The starting design is a 63-residue minibinder with two helices, both of which lie against its target, a Roadblock/LAMTOR2 domain-containing protein from Bacteria candidate phyla.

Target sequence: MPDELQEEIRRVAEKIPGCRYASLVGYDGISVAQHIIEAKCDVNAYDAEISSIMLVTKEVKDNLAISEERELIWLTEESFFIIHPVGDDYFVYACLKADGSNPGAARIALNEVKQTFYKIIYRETSGTE

Starting binder sequence: SKTIEEKLIEFEERFEERAPYVLERSIKKMRRKGGEPTEEEIAEELAKIKRRALKRYLKLLRQ

Computed backbone of the complex, before any changes:
Amino acid sequence: MPDELQEEIRRVAEKIPGCRYASLVGYDGISVAQHIIEAKCDVNAYDAEISSIMLVTKEVKDNLAISEERELIWLTEESFFIIHPVGDDYFVYACLKADGSNPGAARIALNEVKQTFYKIIYRETSGTE
Amino acid sequence: SKTIEEKLIEFEERFEERAPYVLERSIKKMRRKGGEPTEEEIAEELAKIKRRALKRYLKLLRQ
């Protein structure tokens, strides 16, 4: 289980052009899988800060009775953050260089891998082939 | 394959490595709301973080 999550986060991070790192994080701010390509920052500190953002958006969504969140995109001068909820308990995100990255490709890759993560984490139905 | 004891040790190691960043974030929030938190308030906040993280981890292991 954790090894499978770690392999998938590695695969998605390496697939995204200009990716600095990708992380699968619980809403408690504790990651369960990380892959770091370019360590310019303390990824654990970023996980904690990003999780606080995601807790706020989840609260707002619930207070306003808004449908399920799909994606949050946060563009800064040096870094792009692309964040996808994975069920109710996790989110996956990537931090990209602002220059020399492709946020469109990253959005596609993260949209695909979140479904893989969902299946691994939330195997609610039995009897799969 | 790892025993449940080995998995809980891994949780403890990961939690000790990563929880200080989450706690620091919470302390900053407390300071903005009501000034410097006491040692007891900090310990209780850390305990809350650990309970949430452990609950989520145990749910993951049941899959």
């Amino acid at each position: 289980m954790p090894d499978e999550l770690q392999e998938e986060i590695r695969r998605v991070a390496e697939k995204i052009p200009g990716c600095r790192y990708a992380s699968l994080v619980g809403y408690d701010g504790i990651s369960v899988a990380q892959h770091i390509i370019e360590a310019k920052c303390d990824v654990n500190a970023y996980d904690a800060e990003i999780s606080s953002i995601m807790l706020v958006t989840k609260e707002v969504k619930d207070n306003l009775a808004i449908s399920e969140e799909r994606e949050l995109i946060w563009l800064t001068e040096e870094s792009f953050f692309i964040i996808h909820p994975v069920g109710d308990d996790y989110f996956v995100y990537a931090c990209l260089k602002a220059d020399g990255s492709n946020p469109g490709a990253a959005r596609i890759a993260l949209n695909e891998v979140k479904q893989t993560f969902y299946k691994i984490i939330y195997r609610e139905t039995s009897g799969t082939e | 394959s790892k025993t449940i004891e080995e998995k809980l040790i891994e949780f403890e190691e990961r939690f000790e490595e990563r929880a200080p960043y989450v706690l620091e974030r919470s302390i900053k929030k407390m300071r903005r709301k009501g000034g410097e938190p006491t040692e007891e308030e900090i310990a209780e906040e850390l305990a809350k973080i650990k309970r949430r993280a452990l609950k989520r981890y145990l749910k993951l292991l049941r899959q």

All structures and outcomes described here are predicted by a model, and none is measured in an experiment.

On binder helix 1, R14 and R18 rest against target I30, Y21 meets target D42, N44 and A45, V22 covers target G29, and R25 reaches target E49 and S52. On helix 2, R56 engages the target loop around D28, K59 pairs with target D89, and L60 lies against target M1 and I121. Each mutant is made from the best design so far, called the template, and compared with it.

What happens when A53G removes a methyl group from binder helix 2? The mutant is far less likely to bind, by the model. Alanine only grazes target D28 and I30, yet with glycine the binder cannot be placed reliably. Such light contact hardly explains the loss, and the flexibility of glycine may instead weaken the helix.

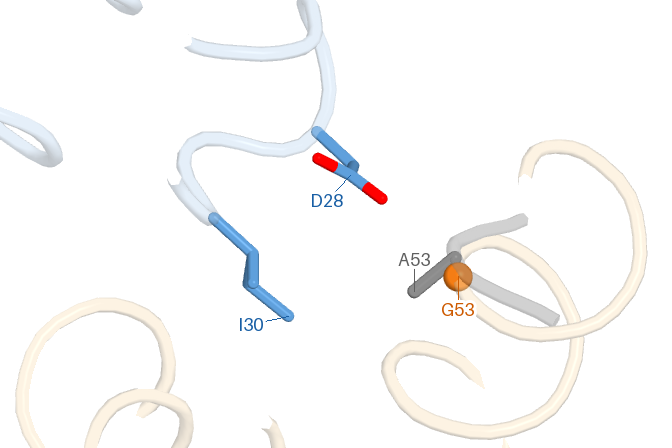
A53G is shown beside target D28 and I30, with the old side chain gray, the new one orange and target residues blue. Here and below, any dashes link polar atoms that lie close in one sampled model; the discussion ignores those that don't recur across predictions.

How does R56I, on the same helix, fare? It scores below the template. Arginine forms a salt bridge with target D28, hydrogen bonds to Y90 and the I30 backbone, and lies against G26 and Y90. Isoleucine touches D28 and Y90 and makes a backbone hydrogen bond to Y90, but its side chain has neither charge nor donors, which probably accounts for the drop.

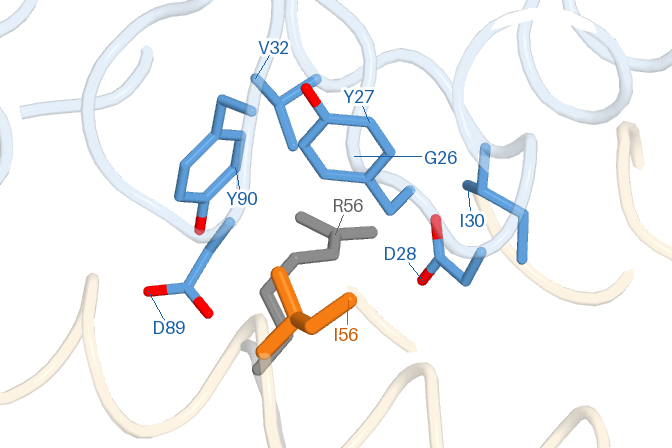
R56I is shown among target residues including D28, I30 and Y90.

What does K7Y do near the start of helix 1? The modelled interface improves, and this mutant becomes the template. Lysine has no lasting target contact, whereas tyrosine settles against target P2. Binder Y57 and L61 also reach P2, and binder K2 gains a salt bridge with target D3. Proline offers a nonpolar ring, and the gain plausibly comes from gathering side chains around it.

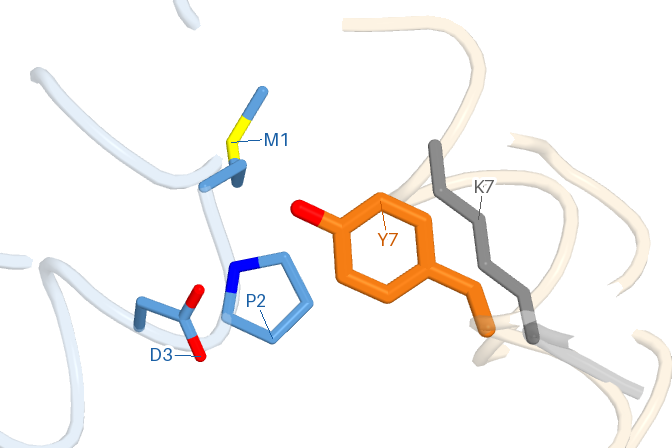
K7Y is shown with target M1, P2 and D3.

What follows from placing a tyrosine on helix 2 with R56Y? The mutation is predicted to destabilize the complex greatly. The ring spreads over target G26, Y27, D28, D89 and Y90, but the D28 salt bridge and the hydrogen bond to the I30 backbone disappear. Broad contact apparently cannot replace these polar interactions.

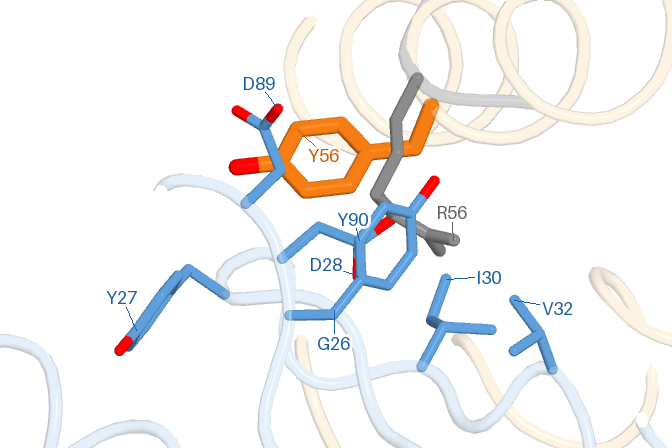
R56Y is drawn with target residues including Y27, D28, D89 and Y90.

Does removing a hydroxyl with Y7F make a difference? Yes, the modelled interface deteriorates. Phenylalanine does not keep tyrosine's hold on target P2, binder Y57 and L61 leave that proline too, and binder K2 loses its salt bridge with target D3. The hydroxyl has no identified hydrogen bond to the target, so why it matters is unclear.

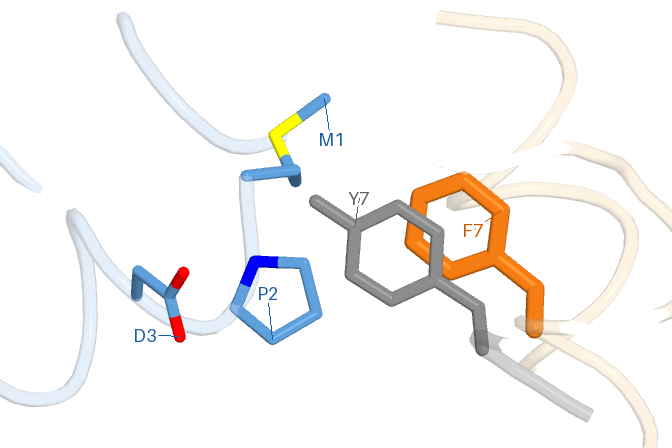
Y7F appears with target M1, P2 and D3.

How does the complex respond to V22L, a larger side chain on helix 1? The mutant scores far below the template. Valine sits against target G29, and leucine extends to I30 as well. Although some contacts form elsewhere, binder R14 leaves target I30, binder Y57 leaves target P2, and binder K59 loses its salt bridge with target D89. Glycine allows a close approach, so extra bulk over G29 may shift the whole binder.

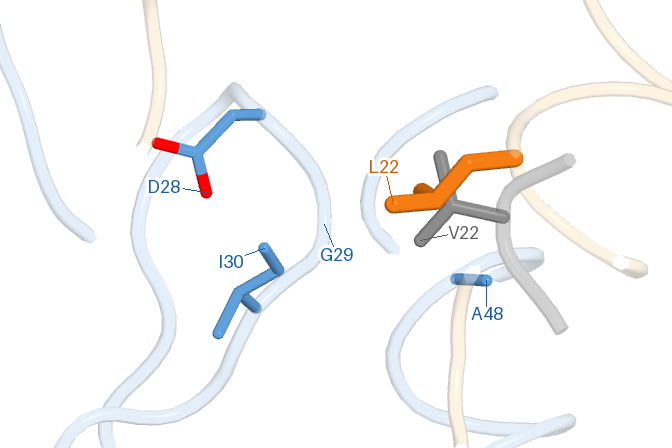
V22L is shown with target D28, G29, I30 and A48.

What if Y7L replaces the ring with an aliphatic side chain? The model finds binding about as likely as before, and the template keeps tyrosine. Leucine still rests on target P2, although binder Y57 no longer does. An aromatic ring thus seems dispensable at position 7 if the side chain reaches the proline.

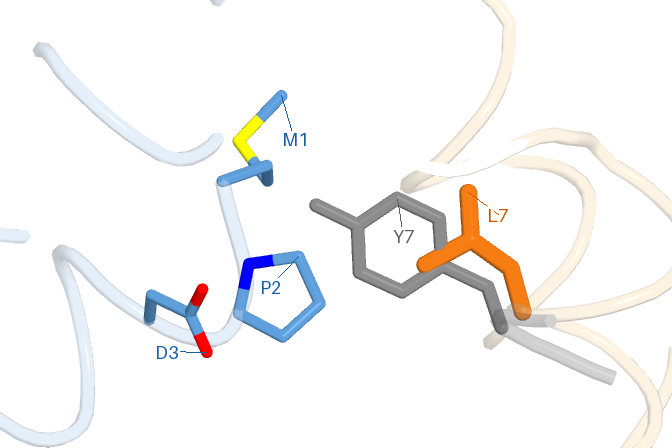
Y7L is drawn with target M1, P2 and D3.

Where does R56F, on helix 2, stand against the template? It scores far lower. Phenylalanine leans on target D28 and Y90 but makes none of arginine's polar bonds, and binder R14 slips off target I30. Covering the D28 carboxylate with a nonpolar ring and no countercharge is likely to be costly.

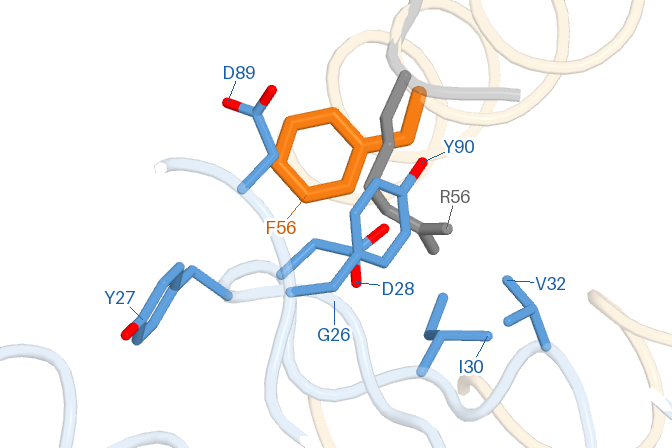
R56F appears among target residues including D28, I30 and Y90.

How does isoleucine serve on helix 1 in Y7I? This mutant is less likely to bind, by the model. Isoleucine finds no steady partner where tyrosine meets target P2, and binder Y57 and R14 lose their contacts with target P2 and I30, respectively. Since leucine is tolerated, shape and reach appear to matter more than hydrophobicity alone.

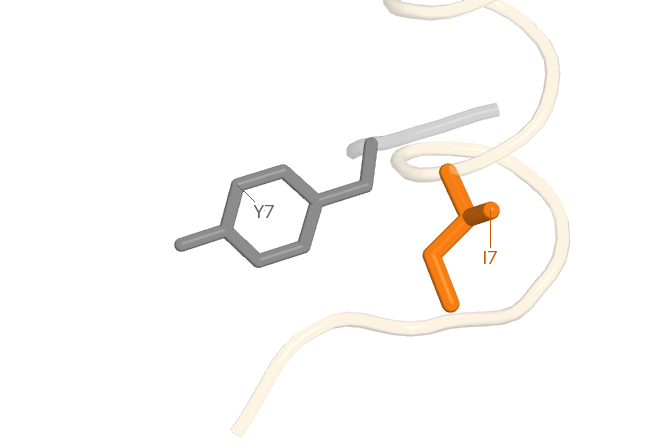
Y7I is shown with the old binder laid onto the new pose and no target residue near enough to draw.

What comes of R25V, farther along helix 1? It is predicted to stabilize the complex, and the template now carries K7Y+R25V. Arginine makes a salt bridge with target E49 and a hydrogen bond to S52. Valine gives up both and nestles against target A48 and E49, while binder K29 takes over the bond to S52 and binder A53 settles onto target D28. A compact side chain may let the binder seat more snugly against this target helix.

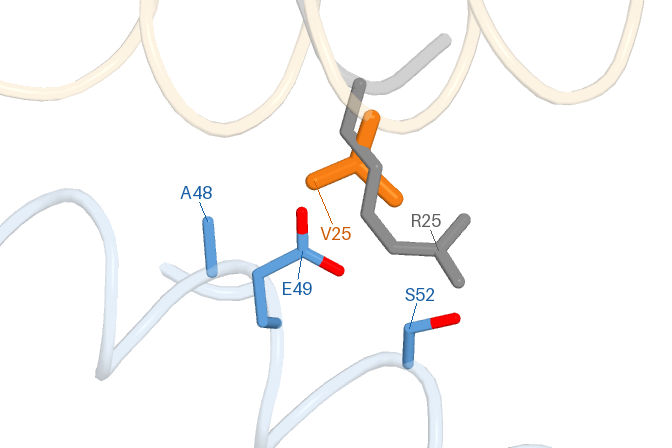
R25V is shown with target A48, E49 and S52.

What does the same exchange do on helix 2, as R56V? The modelled interface deteriorates sharply. Valine keeps only a contact with target Y90, giving up the D28 salt bridge and the hydrogen bonds to I30 and Y90, and binder A53 lifts away from D28. Every replacement tried here loses ground, which suggests that the site depends on arginine's charge, reach and hydrogen bond donors.

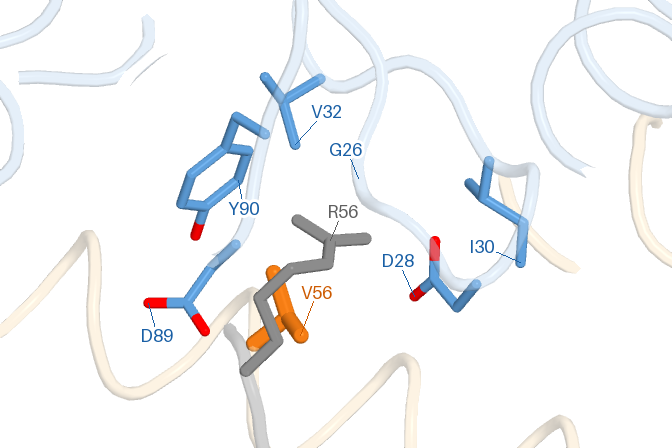
R56V is drawn with target residues including G26, D28, I30 and Y90.

Does shortening the binder's terminal side chain with Q63N matter? The mutant scores about level with the template, so glutamine stays. Q63 touches target R123 and makes a backbone hydrogen bond to it, while asparagine only brushes target M1, I121, Y122 and R123. Contacts at this probably mobile chain end seem to contribute little.

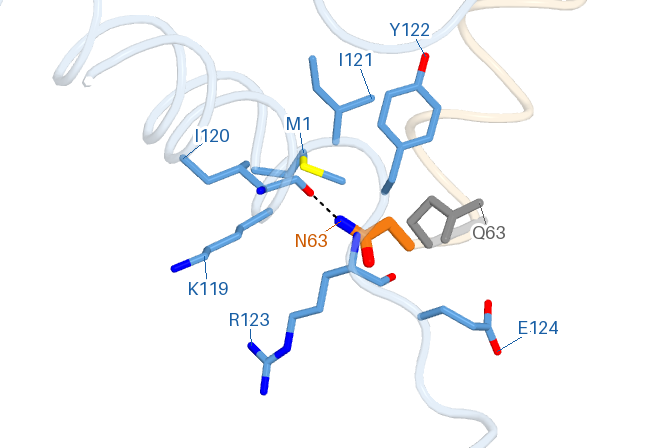
Q63N appears with target residues including M1, I121, Y122 and R123.

What is the effect of A53K, which adds a long, charged side chain to helix 2? Binding becomes much less likely, by the model. Alanine now rests against target D28, and with lysine the model finds no dependable arrangement of the complex. Lysine could in principle pair with aspartate, but there may be no room for it. Together with A53G, this points to a need for a small residue that favors a helix.

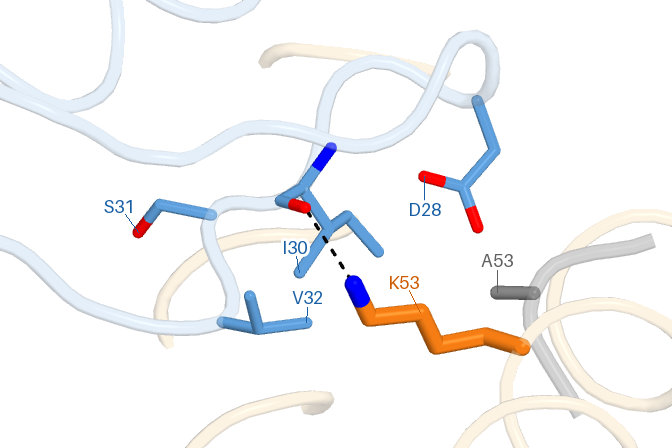
A53K is shown with target D28, I30, S31 and V32.

How does E17F, in the middle of helix 1, compare? It is predicted to destabilize the complex. Glutamate only skims target N44, phenylalanine makes no consistent contact, and neighboring binder R18 stops lying against N44. The ring may simply be left exposed to solvent, though the contacts give no firm explanation.

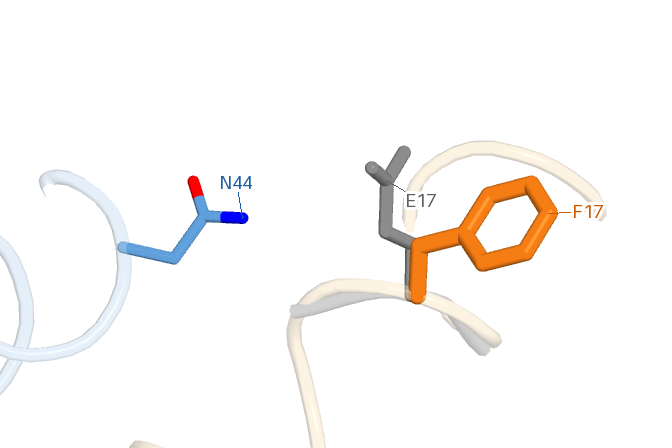
E17F is drawn with target N44.

What happens when R18G removes the neighboring side chain? The mutant scores above the template and replaces it, giving K7Y+R18G+R25V. Arginine lies against target I30 and N44 and hydrogen bonds to S31, while glycine scarcely reaches I30 and N44. Binder R14 leaves I30 and gains hydrogen bonds to target Q6 and S31, so the vacated space may let it find a better position. The gain comes even though binder E10 now lies near the similarly charged target D3.

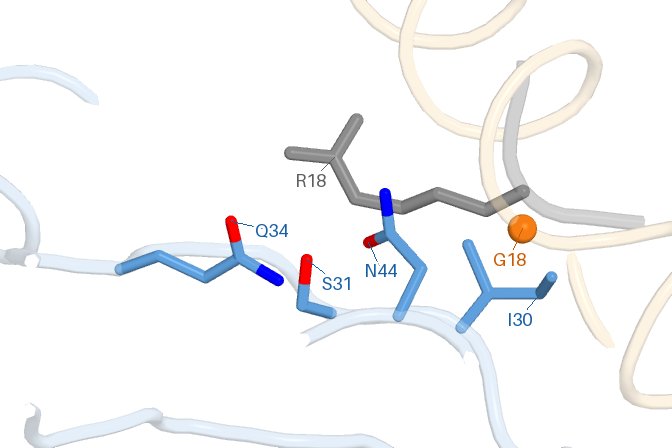
R18G appears with target I30, S31, Q34 and N44.

What does E17T, a smaller polar residue on helix 1, change? The modelled interface is essentially as good as before, and the template keeps glutamate. Both residues make only glancing contact with target N44, consistent with a position at the rim of the interface.

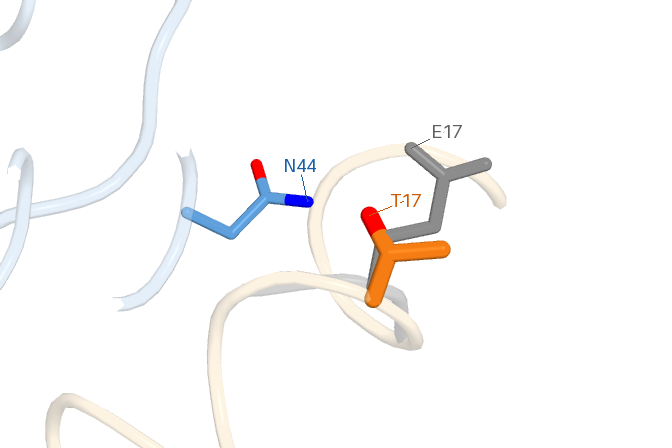
E17T is shown with target N44.

The best design overall is K7Y+R18G+R25V. By the model, it is far more likely to bind than the starting design, and its interface is predicted with confidence.

Final binder sequence: SKTIEEYLIEFEERFEEGAPYVLEVSIKKMRRKGGEPTEEEIAEELAKIKRRALKRYLKLLRQ

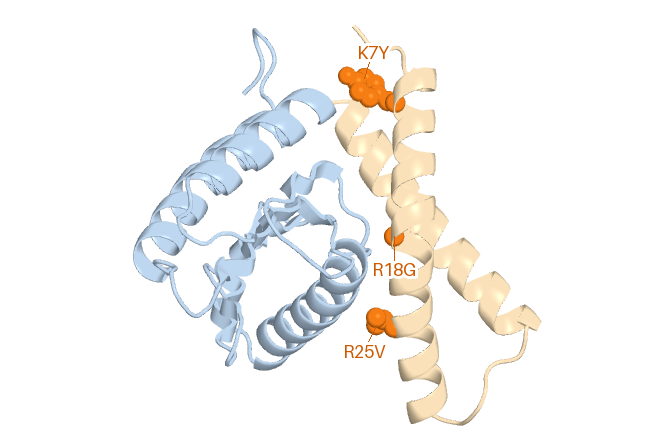
The whole final complex is shown with the target pale blue, the binder pale orange and the side chains that differ from the start as orange spheres.

For this target, the predictions favor arginine at binder position 56, where it pairs with target D28 and hydrogen bonds to Y90 and the I30 backbone. They favor compact residues where the binder approaches closely: alanine at 53 against target D28 and I30, valine at 22 over target G29, and valine at 25 against target A48 and E49. Position 7 does best with a side chain that reaches target P2, either tyrosine or leucine. Glycine is preferred to arginine at 18, perhaps because it gives binder R14 access to target Q6 and S31. Binder Y21, K59 and L60 also hold contacts in both the starting and final interfaces, though no mutant tests them.

The predictions argue most strongly against aliphatic or aromatic replacements at 56, glycine or lysine at 53, and the extra bulk of leucine at 22. They also disfavor phenylalanine or isoleucine at 7 and phenylalanine at 17, while the polar exchanges tried at 17 and 63 make little difference.